# Mutating a helical minibinder against archaeal Cas2

The surface this binder covers is a sheet of beta strands, with aliphatic and aromatic side chains across its face, charged and polar ones along an edge, and the C-terminal tail lying alongside. It belongs to an archaeal CRISPR-associated endoribonuclease, Cas2. The binder is a 90-residue minibinder that meets it with three helices.

Target sequence: GSHMYVIVVYDVNVERVNRVHKLLKTYLFWRQNSVFEGELSKAQLYELEMRLKRIVKEDDSVLIYIFPGKNFDLHVVGRDKSPVEMII

Starting binder sequence: MKDPPEEYLRFRDRLFEAGNKYGNIEIRAAGAIFRRLISLGDEVTPEEMYEFMLIFRRVIEANMRDKPEYEELMELNRMVLERVRRKMAQ

Co-folded model of the target and the binder:
């Protein structure tokens, strides 16, 4: 359908981590430390990414894995800590 | 997945344990993705699982090579790969 399953994993500076956590809670379910996941529409994902960009700085890393599909897509906000060439 | 193989559950758990121990975002991501793949069960083909397991192997190699957990994580990954290969051959 029009929804996708999204997994967000992040490593964010202590000064900003509570804001990222609170933002993610409005869109997704907390699974464990620094891991949120759930279903989002394309519009919700776009909105979430834009709001994350307003909080996240270049010493932060937010990895957004988007399912389903034959492969997953990866969107990164902040520093790319993923070995992304191996995943994408 | 109904009654996932023991090596799947152990790999999932050991990924999260390692990722949490070192605060490693990439290893945590591998754990979260693998947990999702387990929950999807037969919706994931053996071929798709195979490709994910190769990705997880590269993530472990990139992030855990200098850690004591490296050999166990690599062995668990290999065990899952072998089971998946057998399914692909059927």
């Amino acid at each position: 359908g029009s929804h996708m399953y999204v997994i967000v994993v992040y490593d964010v500076n202590v000064e900003r981590v509570n804001r990222v956590h609170k933002l993610l809670k409005t869109y997704l379910f907390w699974r464990q430390n620094s891991v949120f996941e759930g279903e989002l529409s394309k519009a919700q994902l776009y909105e979430l990414e834009m709001r994350l960009k307003r909080i996240v700085k270049e010493d932060d890393s937010v990895l957004i894995y988007i399912f389903p599909g034959k492969n997953f897509d990866l969107h990164v906000v902040g520093r790319d800590k993923s070995p992304v060439e191996m995943i994408i | 997945m109904k009654d996932p193989p023991e090596e799947y559950l152990r790999f999932r758990d050991r990924l999260f344990e390692a990722g949490n121990k070192y605060g490693n975002i990439e290893i945590r991501a591998a754990g979260a993705i693998f947990r999702r793949l387990i929950s999807l069960g037969d919706e994931v083909t053996p071929e798709e699982m195979y490709e994910f397991m190769l990705i997880f192997r590269r993530v472990i190699e990139a992030n855990m090579r200098d850690k004591p957990e490296y050999e166990e994580l690599m062995e668990l990954n290999r065990m899952v790969l072998e089971r998946v290969r057998r399914k692909m051959a059927q």

Every structure and every verdict here came from computation, and no affinity was measured. Each design was made from, and compared with, the reference: the best design up to that point, beginning with the starting binder.

## Design 1: R36W

Binder Arg36, on helix 2, rested against target Tyr5. Replacing it with tryptophan was predicted to impair binding severely, and the mutation was dropped. The model could not place the variant reliably. A rigid indole may not fit where a flexible arginine had lain against the target's ring.

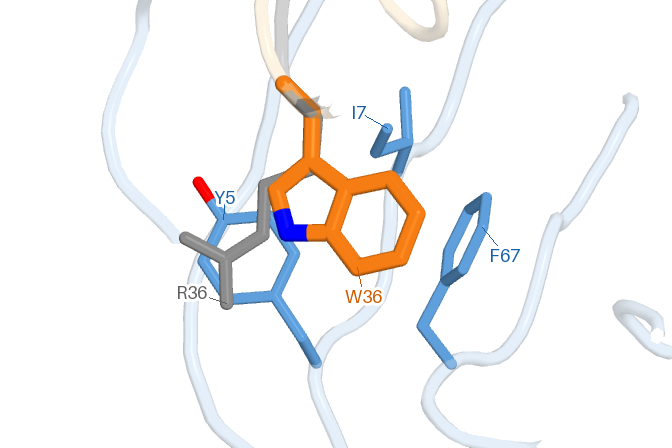
R36W overlaid on the reference pose near target Tyr5, Ile7 and Phe67, with the old side chain gray, the new one orange and target residues blue. In every panel, a dashed line is a polar contact in that particular model; the discussion ignores those that don't recur across predictions.

## Design 2: R28Y

Tyrosine replaced binder Arg28, a helix 2 residue that only grazed target Val9, Asn33 and Ser34. By the model, this design was less likely to bind, so the reference stayed. No dependable complex emerged, perhaps because a broad ring crowded this edge of the interface.

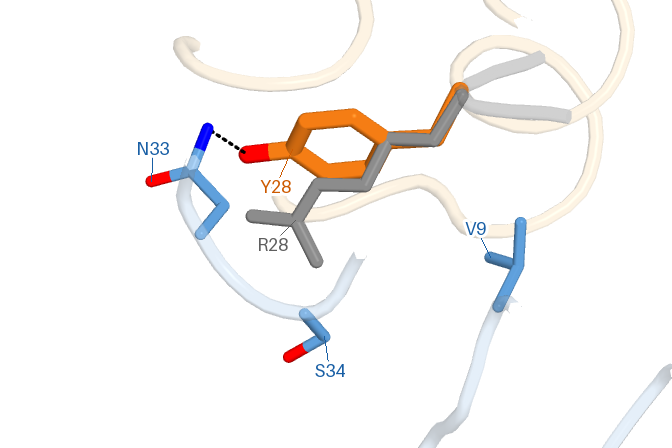
R28Y beside target Val9, Asn33 and Ser34.

## Design 3: R35E

This mutation reversed a charge on helix 2. Binder Arg35 had a salt bridge to target Glu37 and a hydrogen bond to Gln32, but also lay against the like-charged Arg31. The swap was predicted to be harmless, though with no gain it was not kept. Glu35 paired with target Arg31 and sat near Glu37, apparently trading one attraction and one repulsion for their mirror images.

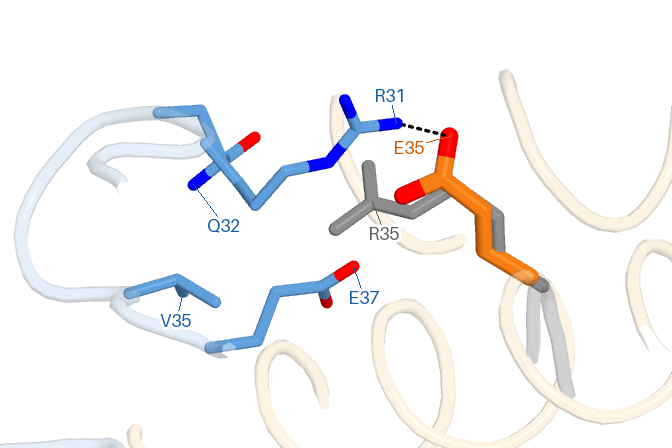
R35E among target Arg31, Gln32, Val35 and Glu37.

## Design 4: F16A and R36L

Binder Phe16, touching target Gln32 from helix 1, became alanine, while Arg36, against target Tyr5, became leucine. The pair was computed to be strongly unfavorable and was discarded. With no reliable structure, the blame could not be divided, although this was another large loss that involved replacing Arg36.

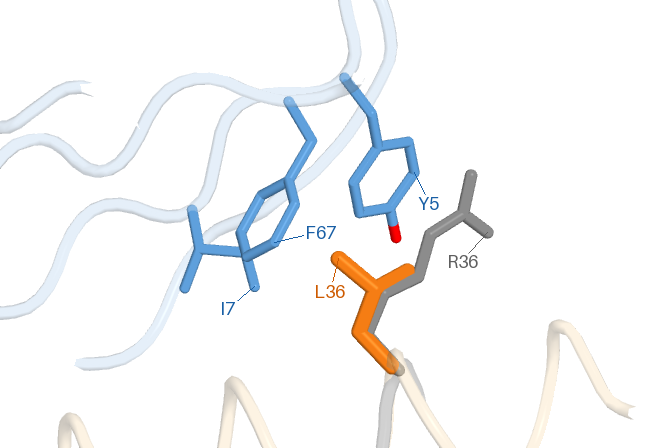
R36L overlaid on the reference pose, with target Tyr5, Ile7 and Phe67.

## Design 5: R36M and F52Y

Methionine took the place of binder Arg36 beside target Tyr5, and binder Phe52, which met target Phe72 from helix 3, became tyrosine. Together they were predicted to destabilize the complex greatly, leaving the reference unchanged. The binding geometry was uncertain. Either mutation could have been responsible, but the loss of Arg36 was the common thread with designs 1 and 4.

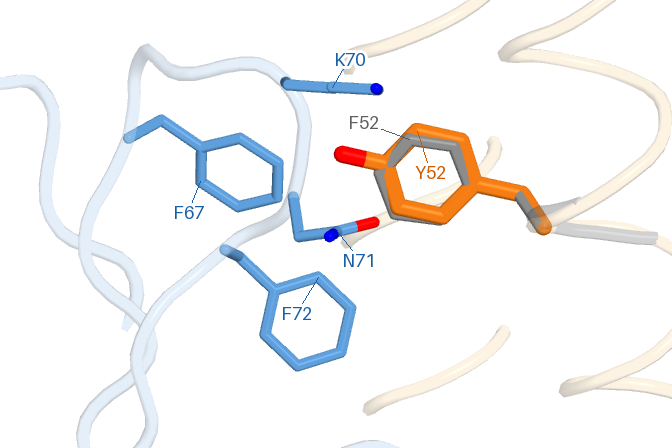
F52Y overlaid on the reference pose, with target Phe67, Lys70, Asn71 and Phe72.

## Design 6: R35Y and R58T

Binder Arg35, in contact with target Arg31, Gln32 and Glu37, became tyrosine. Binder Arg58, which leaned on target Met86 from helix 3 and hydrogen-bonded to its backbone, became threonine. The combination was predicted to be harmful and was set aside. The model found no convincing arrangement. Tyrosine cannot ordinarily form a salt bridge, and threonine may be too short to reach the tail, so both were plausible causes.

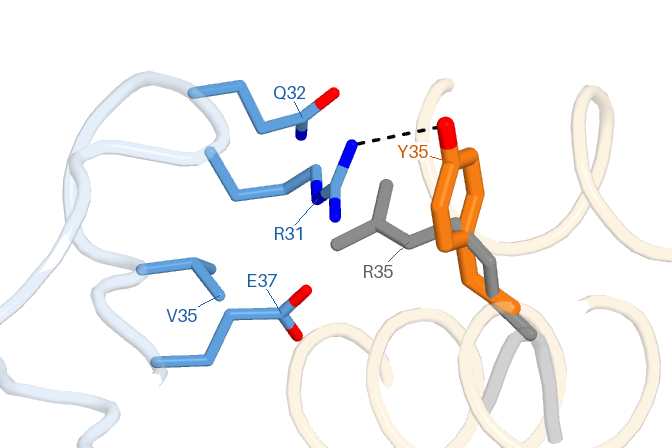
R35Y near target Arg31, Gln32, Val35 and Glu37.

## Design 7: E26R

Binder Glu26, on helix 2, lay against target Lys81 and Ser82 and hydrogen-bonded to the Ser82 backbone. Arginine here was predicted to improve binding greatly, and this design became the reference.

Arg26 kept the backbone bond, formed a salt bridge with target Asp80, hydrogen-bonded to Tyr65 and packed against Leu63, Ser82 and Val84. Its positive tip probably suited Asp80 far better than another acid had, while its length let it engage the sheet and the tail at once.

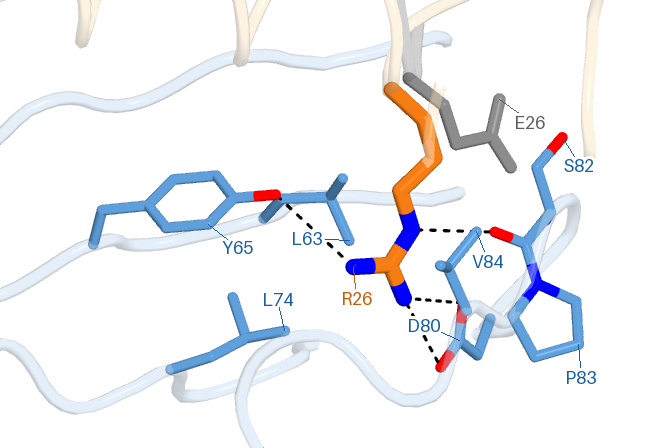
E26R with target Leu63, Tyr65, Asp80, Ser82 and Val84.

## Design 8: A32F

Phenylalanine replaced binder Ala32, which faced target Ile7, Val35 and Glu37 from helix 2 with only the lightest contact. The variant was far less likely to bind, by the model, and was dropped. It had no well-defined position on the target. Alanine probably allowed the helix to lie close to the sheet: light contact need not mean spare room.

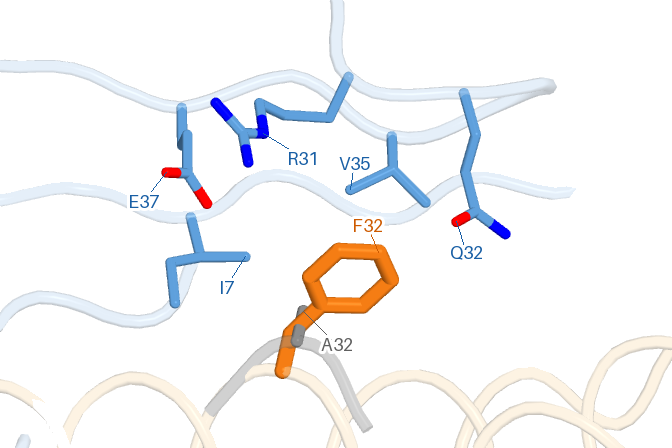
A32F facing target Ile7, Val35 and Glu37.

## Design 9: R26D

Binder Arg26, salt-bridged to target Asp80 and hydrogen-bonded to Tyr65 and Ser82, became aspartate. This was computed to be highly unfavorable, so arginine stayed. No trustworthy contacts could be read, but a short acid would be expected to lose the arginine's reach and to repel Asp80.

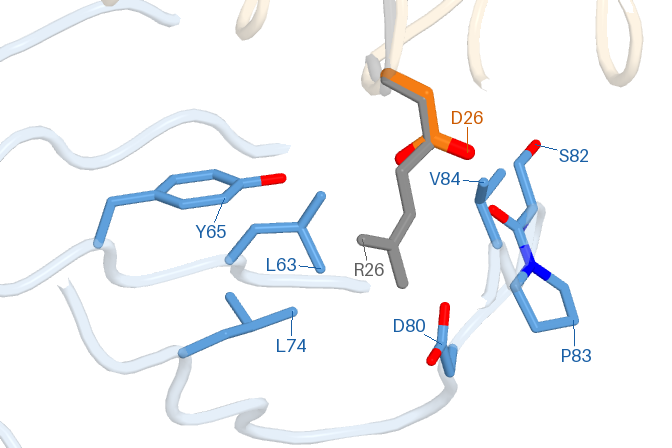
R26D overlaid on the reference pose, with target Leu63, Tyr65, Asp80 and Ser82.

## Design 10: I55Y

On helix 3, binder Ile55 touched target Met86. Changing it to tyrosine was predicted to stabilize the complex, and I55Y joined E26R in the reference. Tyr55 retained Met86 and also reached target Phe72, so the larger ring plausibly helped by spanning two hydrophobic side chains. Elsewhere, binder Arg26 gained contact with target Pro83, and binder Ala29 with target Val9.

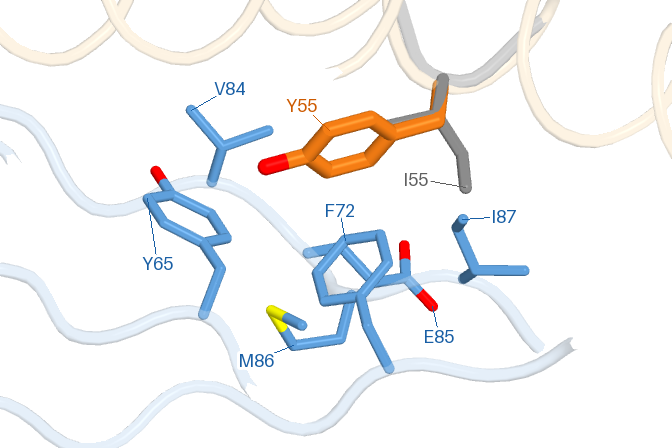
I55Y among target Tyr65, Phe72, Val84 and Met86.

## Design 11: R28L and F52Y

Binder Arg28, by now resting on target Val9 and Val35, became leucine, and binder Phe52, against target Phe67 and Phe72, became tyrosine. The pair was predicted to be helpful, and both were carried forward.

Tyr52 packed against target Lys70 and Phe72 and hydrogen-bonded to the Lys70 backbone, whereas Leu28 merely brushed Ser34. Binder Asn20 also gained a hydrogen bond to target Asn33, and binder Ile25 and Leu40 picked up target Ser61 and Lys70, respectively. The new hydroxyl is an appealing explanation, but neither mutation was tested alone. The result did suggest that R36M had been the trouble in design 5.

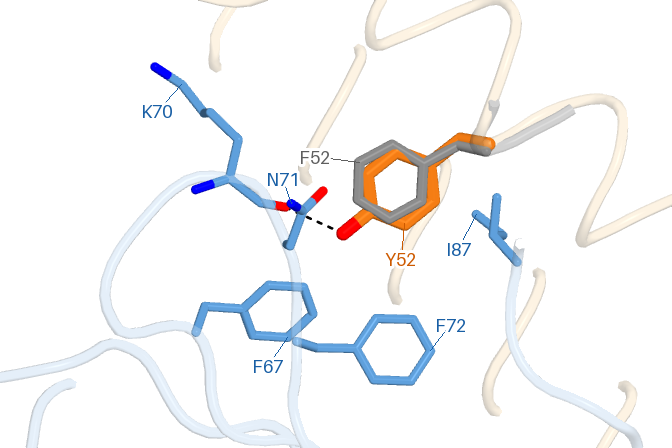
F52Y beside target Phe67, Lys70, Asn71 and Phe72.

## Design 12: I25L and E51T

Binder Ile25, on helix 2, nestled among target Val9, Tyr10, Asp11, Ser61 and Leu63, while Glu51, on helix 3, skimmed target Ile87 and Ile88. Making them leucine and threonine was computed to be neutral, and the reference stood. Leu25 kept the same neighbors, as might be expected of an isomer, and Thr51 met Ile88. Binder Leu28 gained target Val9 and Val35 as binder Val59 lost target Val84, changes that may have offset each other.

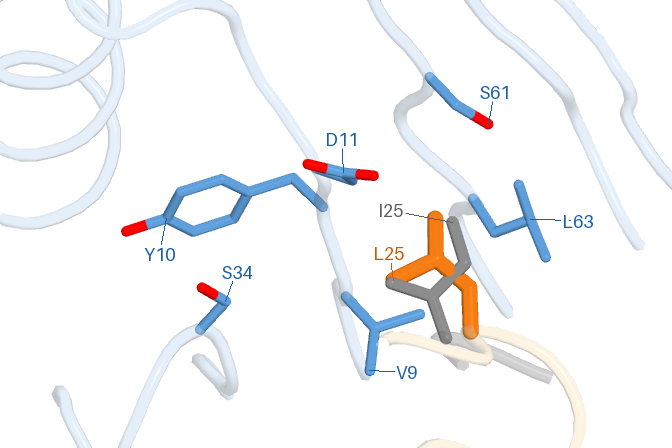
I25L among target Val9, Tyr10, Asp11, Ser61 and Leu63.

## Design 13: N20E

Binder Asn20, on helix 1, hydrogen-bonded to target Asn33. With glutamate there, the design was about as likely to bind, by the model, and was not adopted. Glu20 still bonded to Asn33 and added some packing against it, suggesting that either polar group could serve.

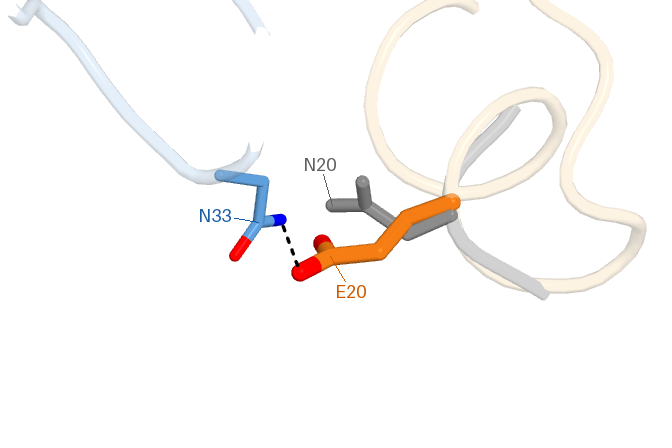
N20E next to target Asn33.

## Design 14: F16Y and E51R

Tyrosine replaced binder Phe16 against target Gln32, and arginine replaced binder Glu51 at the fringe of target Ile87 and Ile88. Predicted binding hardly moved, and neither was kept. Tyr16 still rested on Gln32 and Arg51 reached Ile88, while binder Arg35 lost its hydrogen bond to Gln32. The ring seemingly did the same job with or without a hydroxyl.

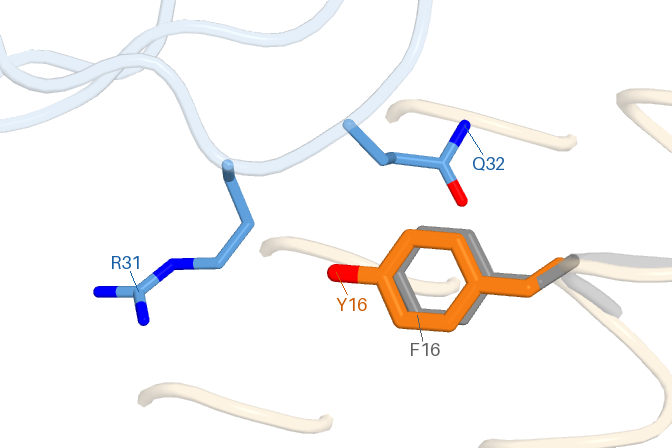
F16Y beside target Arg31 and Gln32.

## Design 15: R26Y and I33Y

Two helix 2 residues became tyrosine: binder Arg26, the partner of target Asp80, and Ile33, which sat against target Tyr65, Phe67 and Phe72. This was predicted to impair binding, and the design was dropped.

Tyr26 hydrogen-bonded to target Asp80 and the Lys81 and Ser82 backbones, but the salt bridge was gone. Tyr33 exchanged target Tyr65 for Met86 and bonded to the Lys70 backbone. Meanwhile, binder Tyr52 lost both its own bond there and its contact with Phe72, and binder Val44 parted from Lys70. The missing charge, competition between Tyr33 and Tyr52, or both may explain the decline.

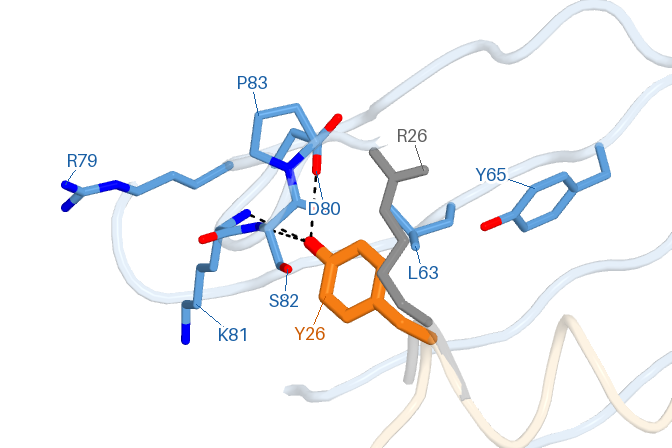
R26Y with target Leu63, Asp80, Lys81 and Ser82.

## Design 16: R26L

Leucine replaced binder Arg26, which ran along target Leu63, Ser82, Pro83 and Val84 and paired with Asp80. The mutation was predicted to be very harmful and was rejected. The model settled on no clear complex. Hydrophobic packing alone seemed insufficient here, since a leucine side chain offers neither a charge nor hydrogen bonds.

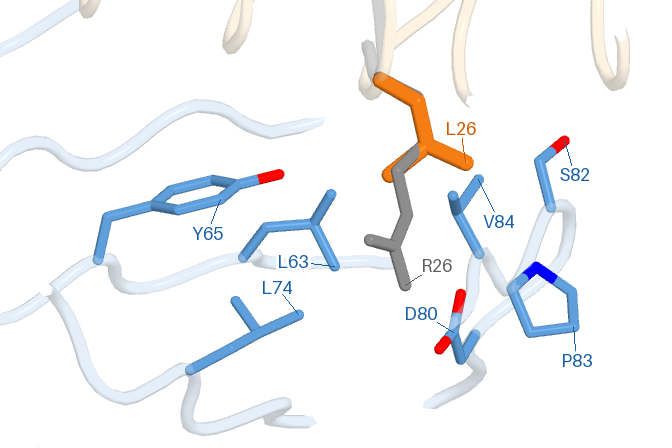
R26L overlaid on the reference pose, with target Leu63, Asp80, Ser82, Pro83 and Val84.

## Design 17: E51D and V59L

On helix 3, binder Glu51, just within reach of target Ile87 and Ile88, became aspartate, and Val59, against target Val84, became leucine. The pair was computed to make little difference, so the reference held. Asp51 touched Ile88 and Leu59 stayed on Val84, probably leaving the local chemistry much as it was.

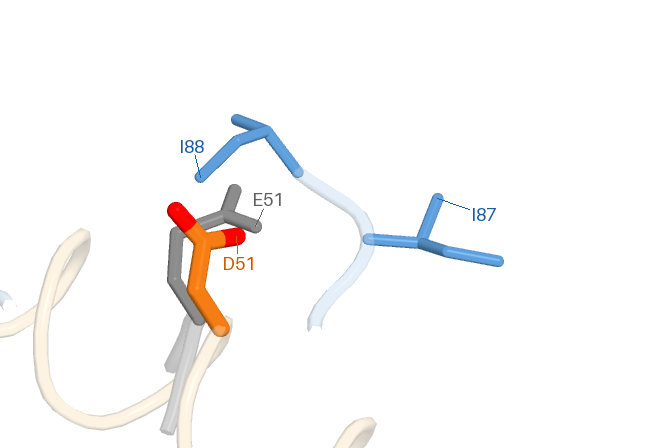
E51D near target Ile87 and Ile88.

## The final design: E26R, R28L, F52Y and I55Y

Design 11 was the best overall. By the model, it was far more likely to bind than the starting binder, and its interface was predicted with confidence.

Final binder sequence: MKDPPEEYLRFRDRLFEAGNKYGNIRILAAGAIFRRLISLGDEVTPEEMYEYMLYFRRVIEANMRDKPEYEELMELNRMVLERVRRKMAQ

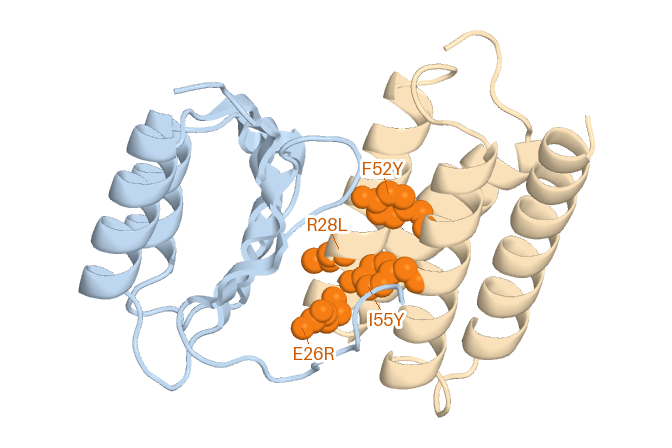
The whole final complex, with the target pale blue, the binder pale orange and the side chains that differ from the start as orange spheres.

## What this target wants from a binder

The predictions favored a long, positively charged side chain at binder position 26, where arginine paired with target Asp80 and bonded to the tail's backbone. Along the same helix, aliphatic Ile25, Ala29, Ala32 and Ile33 covered the sheet, and Arg36 lay on target Tyr5. On helix 3, they favored aromatic rings around target Phe72: Tyr55 bridging to Met86, and Tyr52 bonding to the Lys70 backbone, although Tyr52's benefit was seen only together with Leu28.

The margins looked more forgiving. The model accepted phenylalanine or tyrosine at binder position 16, asparagine or glutamate at 20, arginine or glutamate at 35, valine or leucine at 59, and varied polar residues at 51. It disfavored an acid or leucine at 26 and a bulky ring at 28 or 32, and every design that gave up Arg36 was predicted to bind far worse.